Changes to a minibinder against a Pedobacter phosphopantetheinyl transferase

Target sequence: MRLAGNDIVDLQLAAKESNWMRKGYLQKICSEKEQMLIEESKQPNQLVWLFWSMKEAAYKVHSRKTGQRIYAPASLETTIQTLNPGYSTGFVSVENCIYHTQSKLNGEMIHSLAAPKQSLLKEIEVIISFHQNGIYPDYACTNPHSVSHHGVYLALIYL

Starting binder, an 83-residue minibinder: DDELEQKILQMIAKFYDMLAKMAGDSPEAQEFANSIYPTLADELEKVADEITPETYPEIAKMFQEMMAEFYPEFLELLKKVRQ

In silico complex, binder last:
């Protein structure tokens, strides 16, 4: 069974919706290792939302695969292998399962993909579109494998 | 078997974590570690359907042997970049 997940973050909207610098916030969504990496980062805001989107994408796959839900994002562990301008690779550990990730970044948004198979990430068609009013077209007839939207961004993935 | 495949993938992930820690700030050593993980994960994907409780010990040993072959190459790289 071919499973993939995605998550998109509108970085401007995320900054308005969340103050991750508040005491205790990172402890609820990030592991201790991730918190240390954020403290050391020259772009901590980007890193916070990269970790978040990786976990959300991976959890979509894990929830579909197992039928279970996990409510504690801090218990998911992310690993970033590469972080280049515009692109990141890594994996997420969820309840003894590893999910491979690839992410696209551009300073305005972050889009993360997750899959249980490395080869599946290469086969995913990704369509990201901009919608100034946050009013998205009716995409249901195109039968996307996974859908994510946030703020002005709509992300559709197809297998 | 998904559980047995995941055990091997966890072994690969732990090997990567060890290499990444040893690599420290070295871009060359980090790049080596980053190339090993997808290589081993792709090899695992190729044999995943063959993994059963009966075949698991042999397949797991094969991955341990592949890691054991990469490790000396990594150590030689670390010696070069630290000179």
């Amino acid at each position: 069974m071919r499973l993939a997940g995605n998550d998109i973050v509108d970085l401007q909207l995320a900054a308005k919706e969340s103050n991750w610098m508040r005491k205790g916030y990172l402890q609820k969504i990030c592991s201790e290792k991730e918190q240390m990496l954020i403290e050391e980062s020259k772009q901590p805001n980007q890193l916070v939302w990269l970790f978040w989107s990786m976990k959300e994408a991976a959890y979509k796959v894990h929830s579909r695969k197992t039928g279970q839900r996990i409510y504690a994002p801090a218990s998911l562990e992310t690993t970033i292998q590469t972080l280049n301008p515009g692109y990141s690779t890594g994996f997420v550990s969820v309840e003894n399962c590893i999910y491979h990730t690839q992410s696209k970044l551009n300073g305005e948004m972050i889009h993360s993909l997750a899959a249980p198979k490395q080869s599946l990430l290469k086969e995913i068609e990704v369509i990201i579109s901009f919608h100034q009013n946050g009013i998205y077209p009716d995409y249901a007839c195109t039968n996307p494998h996974s859908v994510s939207h946030h703020g002005v961004y709509l992300a559709l993935i197809y297998l | 078997d998904d559980e047995l495949e995941q055990k091997i993938l966890q072994m690969i992930a732990k090997f990567y974590d060890m290499l990444a820690k040893m690599a420290g700030d070295s871009p060359e050593a980090q790049e080596f570690a980053n190339s090993i993980y997808p290589t081993l994960a792709d090899e695992l994907e190729k044999v995943a359907d063959e993994i059963t409780p009966e075949t698991y010990p042999e397949i797991a040993k094969m991955f341990q042997e592949m890691m054991a072959e990469f490790y000396p190459e990594f150590l030689e790289l670390l010696k070069k970049v630290r000179q």

The site on the transferase comprised strand residues T79, I80, Q81, T82, F91, C97, I98 and H100, loop residues E95, N96, P116 and K117, and helical residues K65, Q118 and S119. Nothing was measured experimentally; all structures and binding effects were computational predictions. Each mutant was compared with the parent sequence, meaning the best binder up to that point.

Mutant 1. D42→S removed a negative charge from helix 2 of the starting binder, which had no reliable pose from which to read contacts. Placed in the parent sequence, the change left predicted binding about where it was. The pose remained uncertain, and D42 stayed.

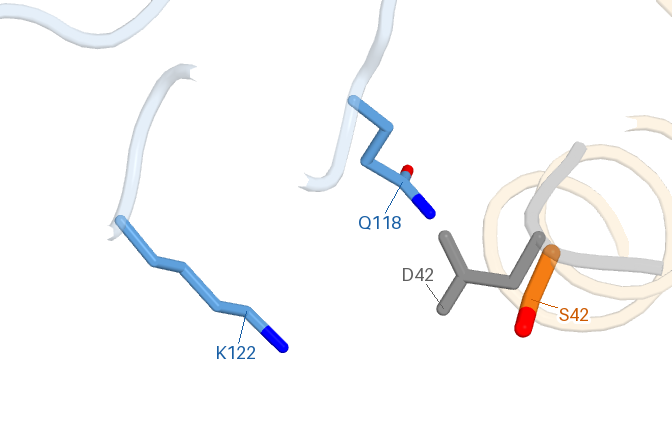
D42→S near target Q118 and K122, with the old side chain gray, the new one orange and target residues blue. Here and below, any dashes link polar atoms that lie close in one sampled model; the text follows the consensus of the predictions, so the two can differ.

Mutant 2. E5→R reversed a charge in helix 1, where the contacts of E5 were likewise unknown. The change was expected to lower affinity and was dropped. This mutant also lacked a dependable pose, so no contact could explain the result.

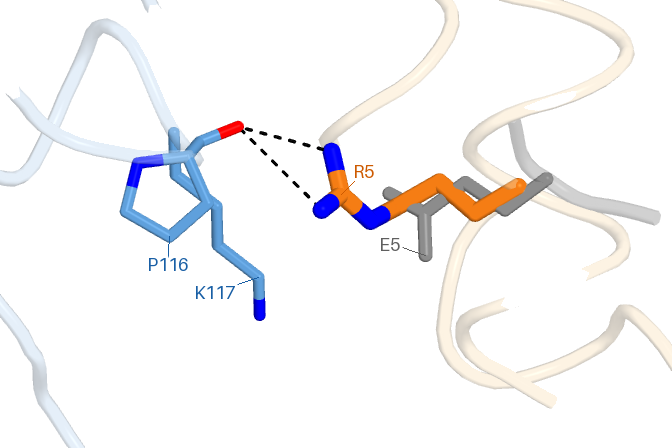
E5→R near target P116 and K117.

Mutant 3. D17→Q replaced a short acid in helix 1, still without known partners, with a longer, neutral amide. Under this change, predicted affinity moved upward. A credible pose emerged, with Q17 hydrogen-bonding to target T79 and resting against target F91. Glutamine probably suited this spot because it could reach the hydroxyl without putting a charge beside the aromatic ring. The mutant became the parent sequence.

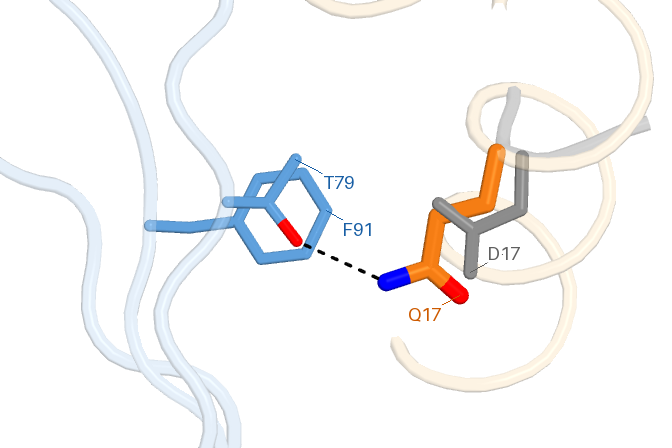
D17→Q with target T79 and F91.

Mutant 4. A41→V enlarged a helix 2 residue that only grazed target H100. Introducing it increased the computed affinity, and it was carried forward. V41 packed against target H100 and Q118, while binder D2 gained a salt bridge to target K65 and the backbone of binder P38 a hydrogen bond to target Q118. The branched side chain may have helped seat the helix in this parent.

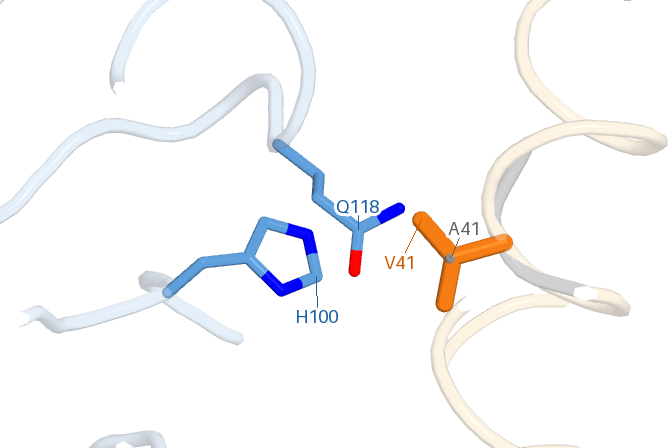
A41→V with target H100 and Q118.

Mutant 5. E45→L put a hydrocarbon side chain in helix 2. The glutamate had lain against target K117 and Q118, hydrogen-bonding to the backbone of Q118 and S119 and to the S119 side chain. The change shifted predicted binding very unfavorably, and the pose became unreliable. Leucine cannot accept hydrogen bonds with its side chain, so it probably removed a polar anchor. E45 was retained.

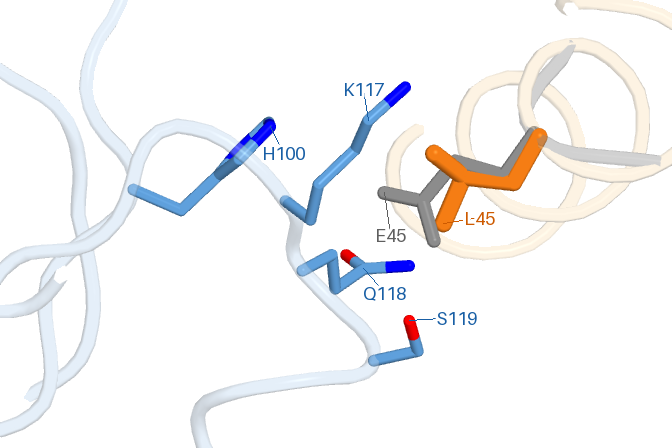
E45→L laid onto the parent's pose, with target H100, K117, Q118 and S119.

Mutant 6. E73→K reversed a charge in helix 3, at a residue with no lasting target contact. The change was expected to raise affinity and joined the parent sequence. K73 made no lasting contact either, so the interface offered no explanation. Reducing the binder's net negative charge or altering its helix stability might have mattered.

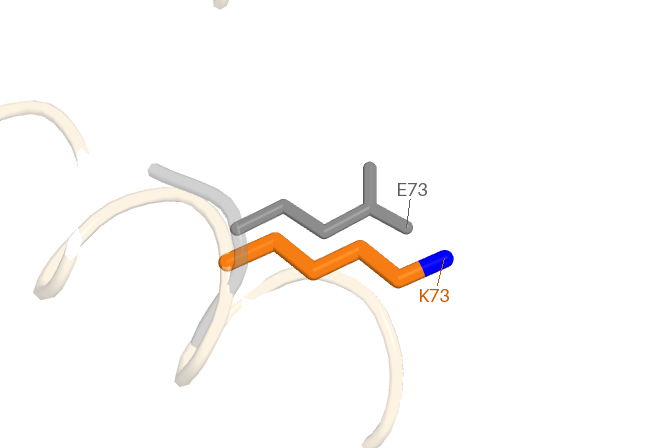
E73→K, with no target residue close enough to be drawn.

Mutant 7. D2→E lengthened an acid at the start of helix 1 that, in this parent, only brushed target K65. Predicted affinity hardly moved, and D2 stayed. E2 brushed K65 just as lightly, so the extra reach apparently secured no firm charge pair.

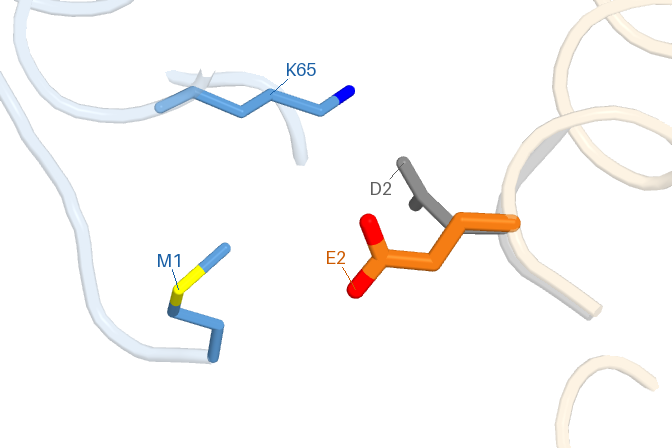
D2→E near target M1 and K65.

Mutant 8. P38→S replaced a helix 2 proline whose backbone hydrogen-bonded to target Q118. Introducing it increased predicted affinity, giving a new parent sequence. Yet S38 made only glancing contact with Q118, and binder E45 lost its packing against that residue. The contacts did not account for the gain. Serine restores the backbone NH that proline lacks, so it may have relaxed the helix.

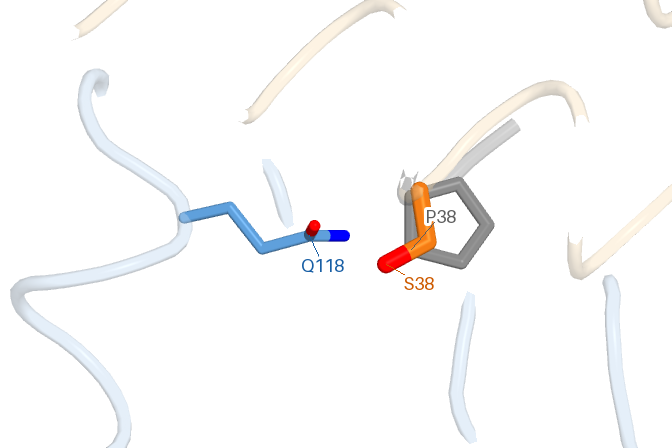
P38→S with target Q118.

Mutant 9. V41→A took away the valine that packed against target H100 and Q118. In the current parent, this left modelled binding roughly where it was, and V41 stayed. A41 scarcely reached either residue, but binder D2 formed a salt bridge with target K65, binder N34 a hydrogen bond with target T82, and the binder S38 backbone one with target Q118. These may have compensated. Read alongside mutant 4, this suggested that valine's advantage depended on the surrounding sequence.

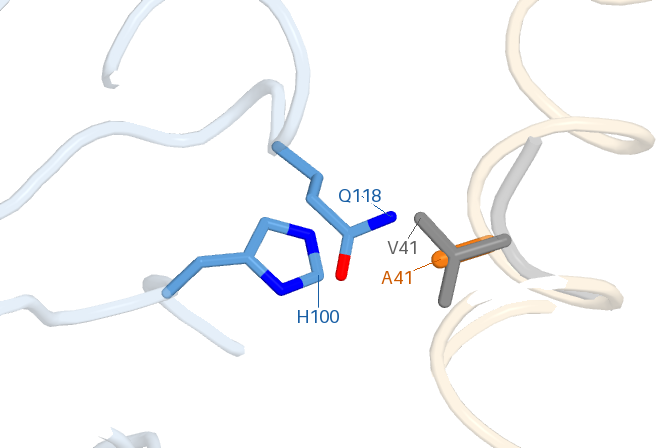
V41→A with target H100 and Q118.

Mutant 10. A13→W put the largest side chain in place of a helix 1 alanine nestled against target F91 and I98. The change was expected to lower affinity sharply and was discarded. No trustworthy pose remained. Although tryptophan suits hydrophobic neighbors chemically, the helix probably lay too close to the target's strands to leave room for it.

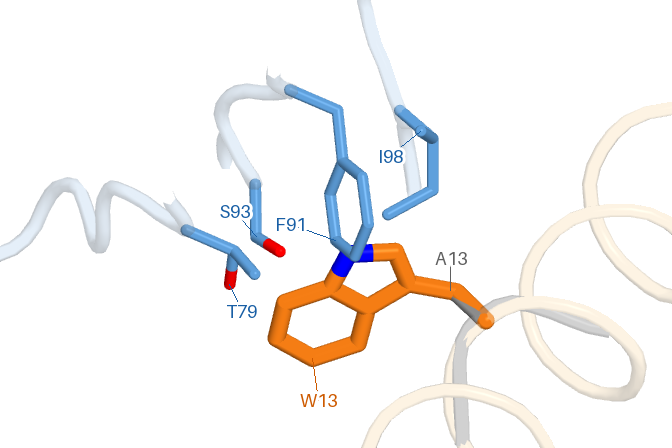
A13→W laid onto the parent's pose, with target T79, F91, S93 and I98.

Mutant 11. D2→Q neutralized the acid near the binder's N-terminus, which by then had no persistent target contact. Computed affinity stayed essentially still, and the parent was kept. Q2 only skimmed target K65, suggesting that the charge at this position contributed little.

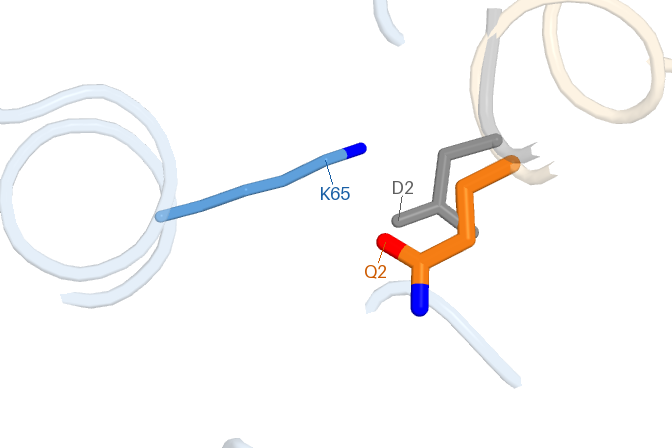
D2→Q near target K65.

Mutant 12. D42→E lengthened a helix 2 acid that made marginal contact with target Q118. Introducing it left predicted affinity about unchanged, and it was not adopted. E42 found no stable partner. Together with the earlier serine, this pointed to a peripheral, tolerant position.

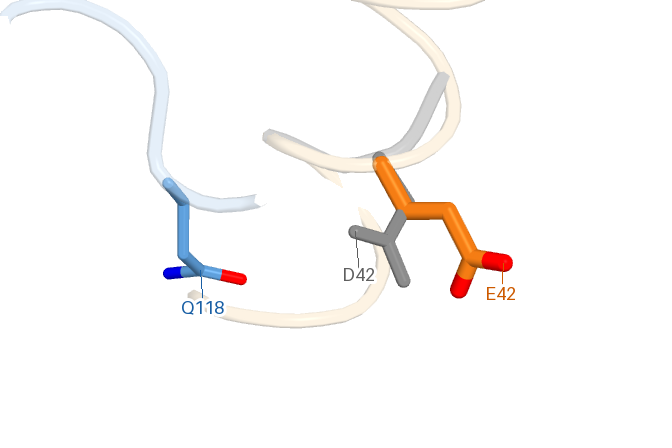
D42→E near target Q118.

Mutant 13. N34→L replaced a helix 2 amide that packed against target Q81 and hydrogen-bonded to its backbone. The change left predicted binding near the parent's level, so N34 stayed. L34 kept the packing without the hydrogen bond, and binder Y16 lost its packing against target T79. Nonpolar contact from the similarly sized leucine may have offset these losses.

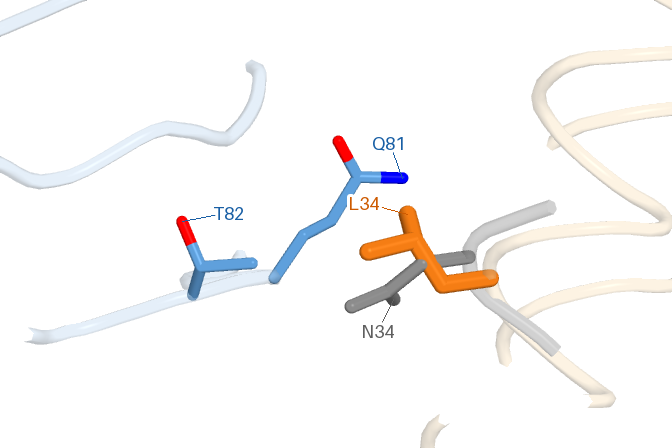
N34→L with target Q81 and T82.

Mutant 14. Y37→Q removed a helix 2 aromatic ring that lay against target Q81, F91 and H100, with a hydrogen bond to H100. The change was expected to reduce affinity greatly, and Y37 was retained. The mutant could not be placed reliably on the target. Glutamine can form hydrogen bonds, but it probably could not replace the broad, rigid surface with which tyrosine spanned these strands.

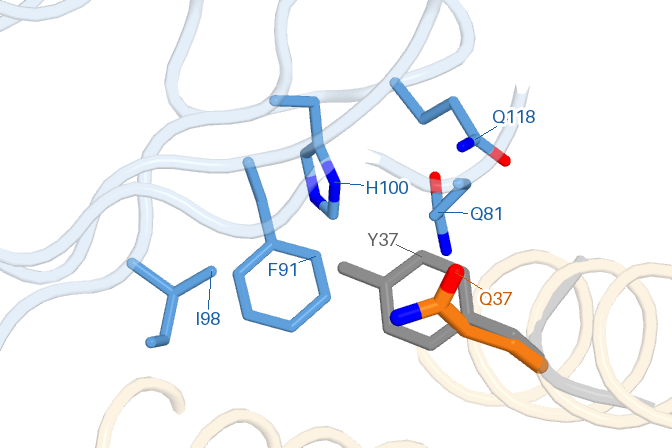
Y37→Q laid onto the parent's pose, with target Q81, F91, I98, H100 and Q118.

Mutant 15. D2→L made position 2 hydrophobic, where the aspartate had no consistent target partner. Modelled affinity showed no real movement, and D2 stayed. L2 found no partner either. Acid, amide and hydrocarbon all fared alike here, so the occasional salt bridge to target K65 was probably dispensable.

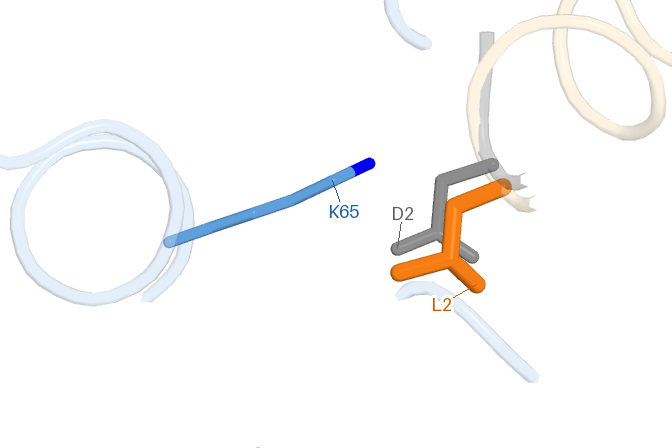
D2→L near target K65.

Mutant 16. E45→L was tried again, in a parent that now carried S38 and K73. Here E45 packed against target K117 and still hydrogen-bonded to the backbone of target Q118 and S119 and to the S119 side chain. Introducing leucine greatly decreased predicted affinity, and it was rejected. A pose survived this time, but L45 hardly met K117 and S119, and binder V41 lost its packing against target Q118. The glutamate's hydrogen bonds therefore seemed to hold the neighboring packing in place as well.

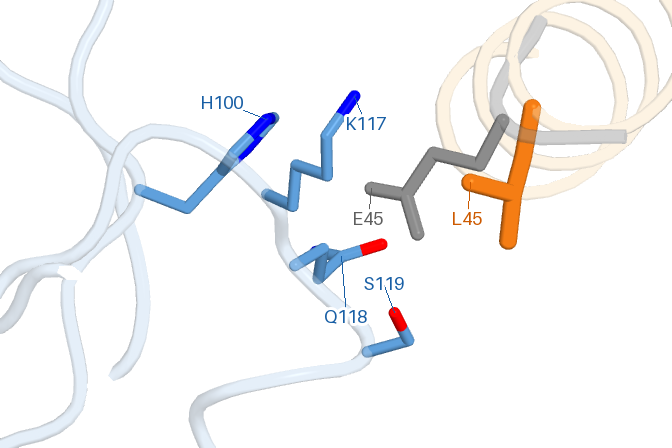
E45→L with target H100, K117, Q118 and S119.

The best design overall was mutant 8, carrying D17→Q/P38→S/A41→V/E73→K. Its predicted binding was far better than that of the starting binder, and its interface was modelled with confidence.

Final sequence: DDELEQKILQMIAKFYQMLAKMAGDSPEAQEFANSIYSTLVDELEKVADEITPETYPEIAKMFQEMMAEFYPKFLELLKKVRQ

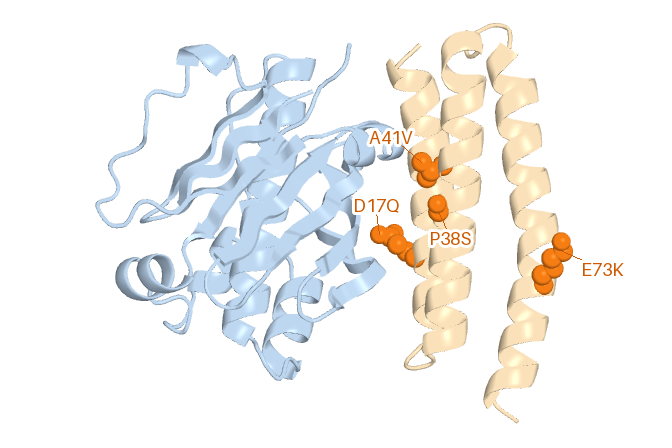
The final complex, with the target pale blue, the binder pale orange and side chains that differ from the start shown as orange spheres.

The predictions favored a binder that covered the target's F91, I98 and H100 with closely fitted side chains and set polar groups around that patch. On binder helix 1, this meant a small residue at 13 and a long, neutral hydrogen-bonding residue at 17, facing target T79. Binder E5 formed a salt bridge with target K117 in the final model, which may explain why arginine was disfavored there. Binder L9 packed against target I98 and H100, and binder Y16 against target T79, Q81 and F91. Binder Q6 and Q10 hydrogen-bonded to the backbone of target I98 and N96, respectively. These four positions were never varied, so their preferences remained unknown.

On binder helix 2, the predictions favored tyrosine at 37, spanning target Q81, F91 and H100, and glutamate at 45, accepting hydrogen bonds from target Q118 and S119. Valine or alanine served at 41 in the later parent, as did asparagine or leucine at 34, while positions 2 and 42 tolerated every change tried. Serine at 38 and lysine at 73 were preferred for reasons the contacts did not reveal. The changes to avoid above all, by these predictions, were adding bulk at 13, removing the ring at 37 and making 45 hydrophobic.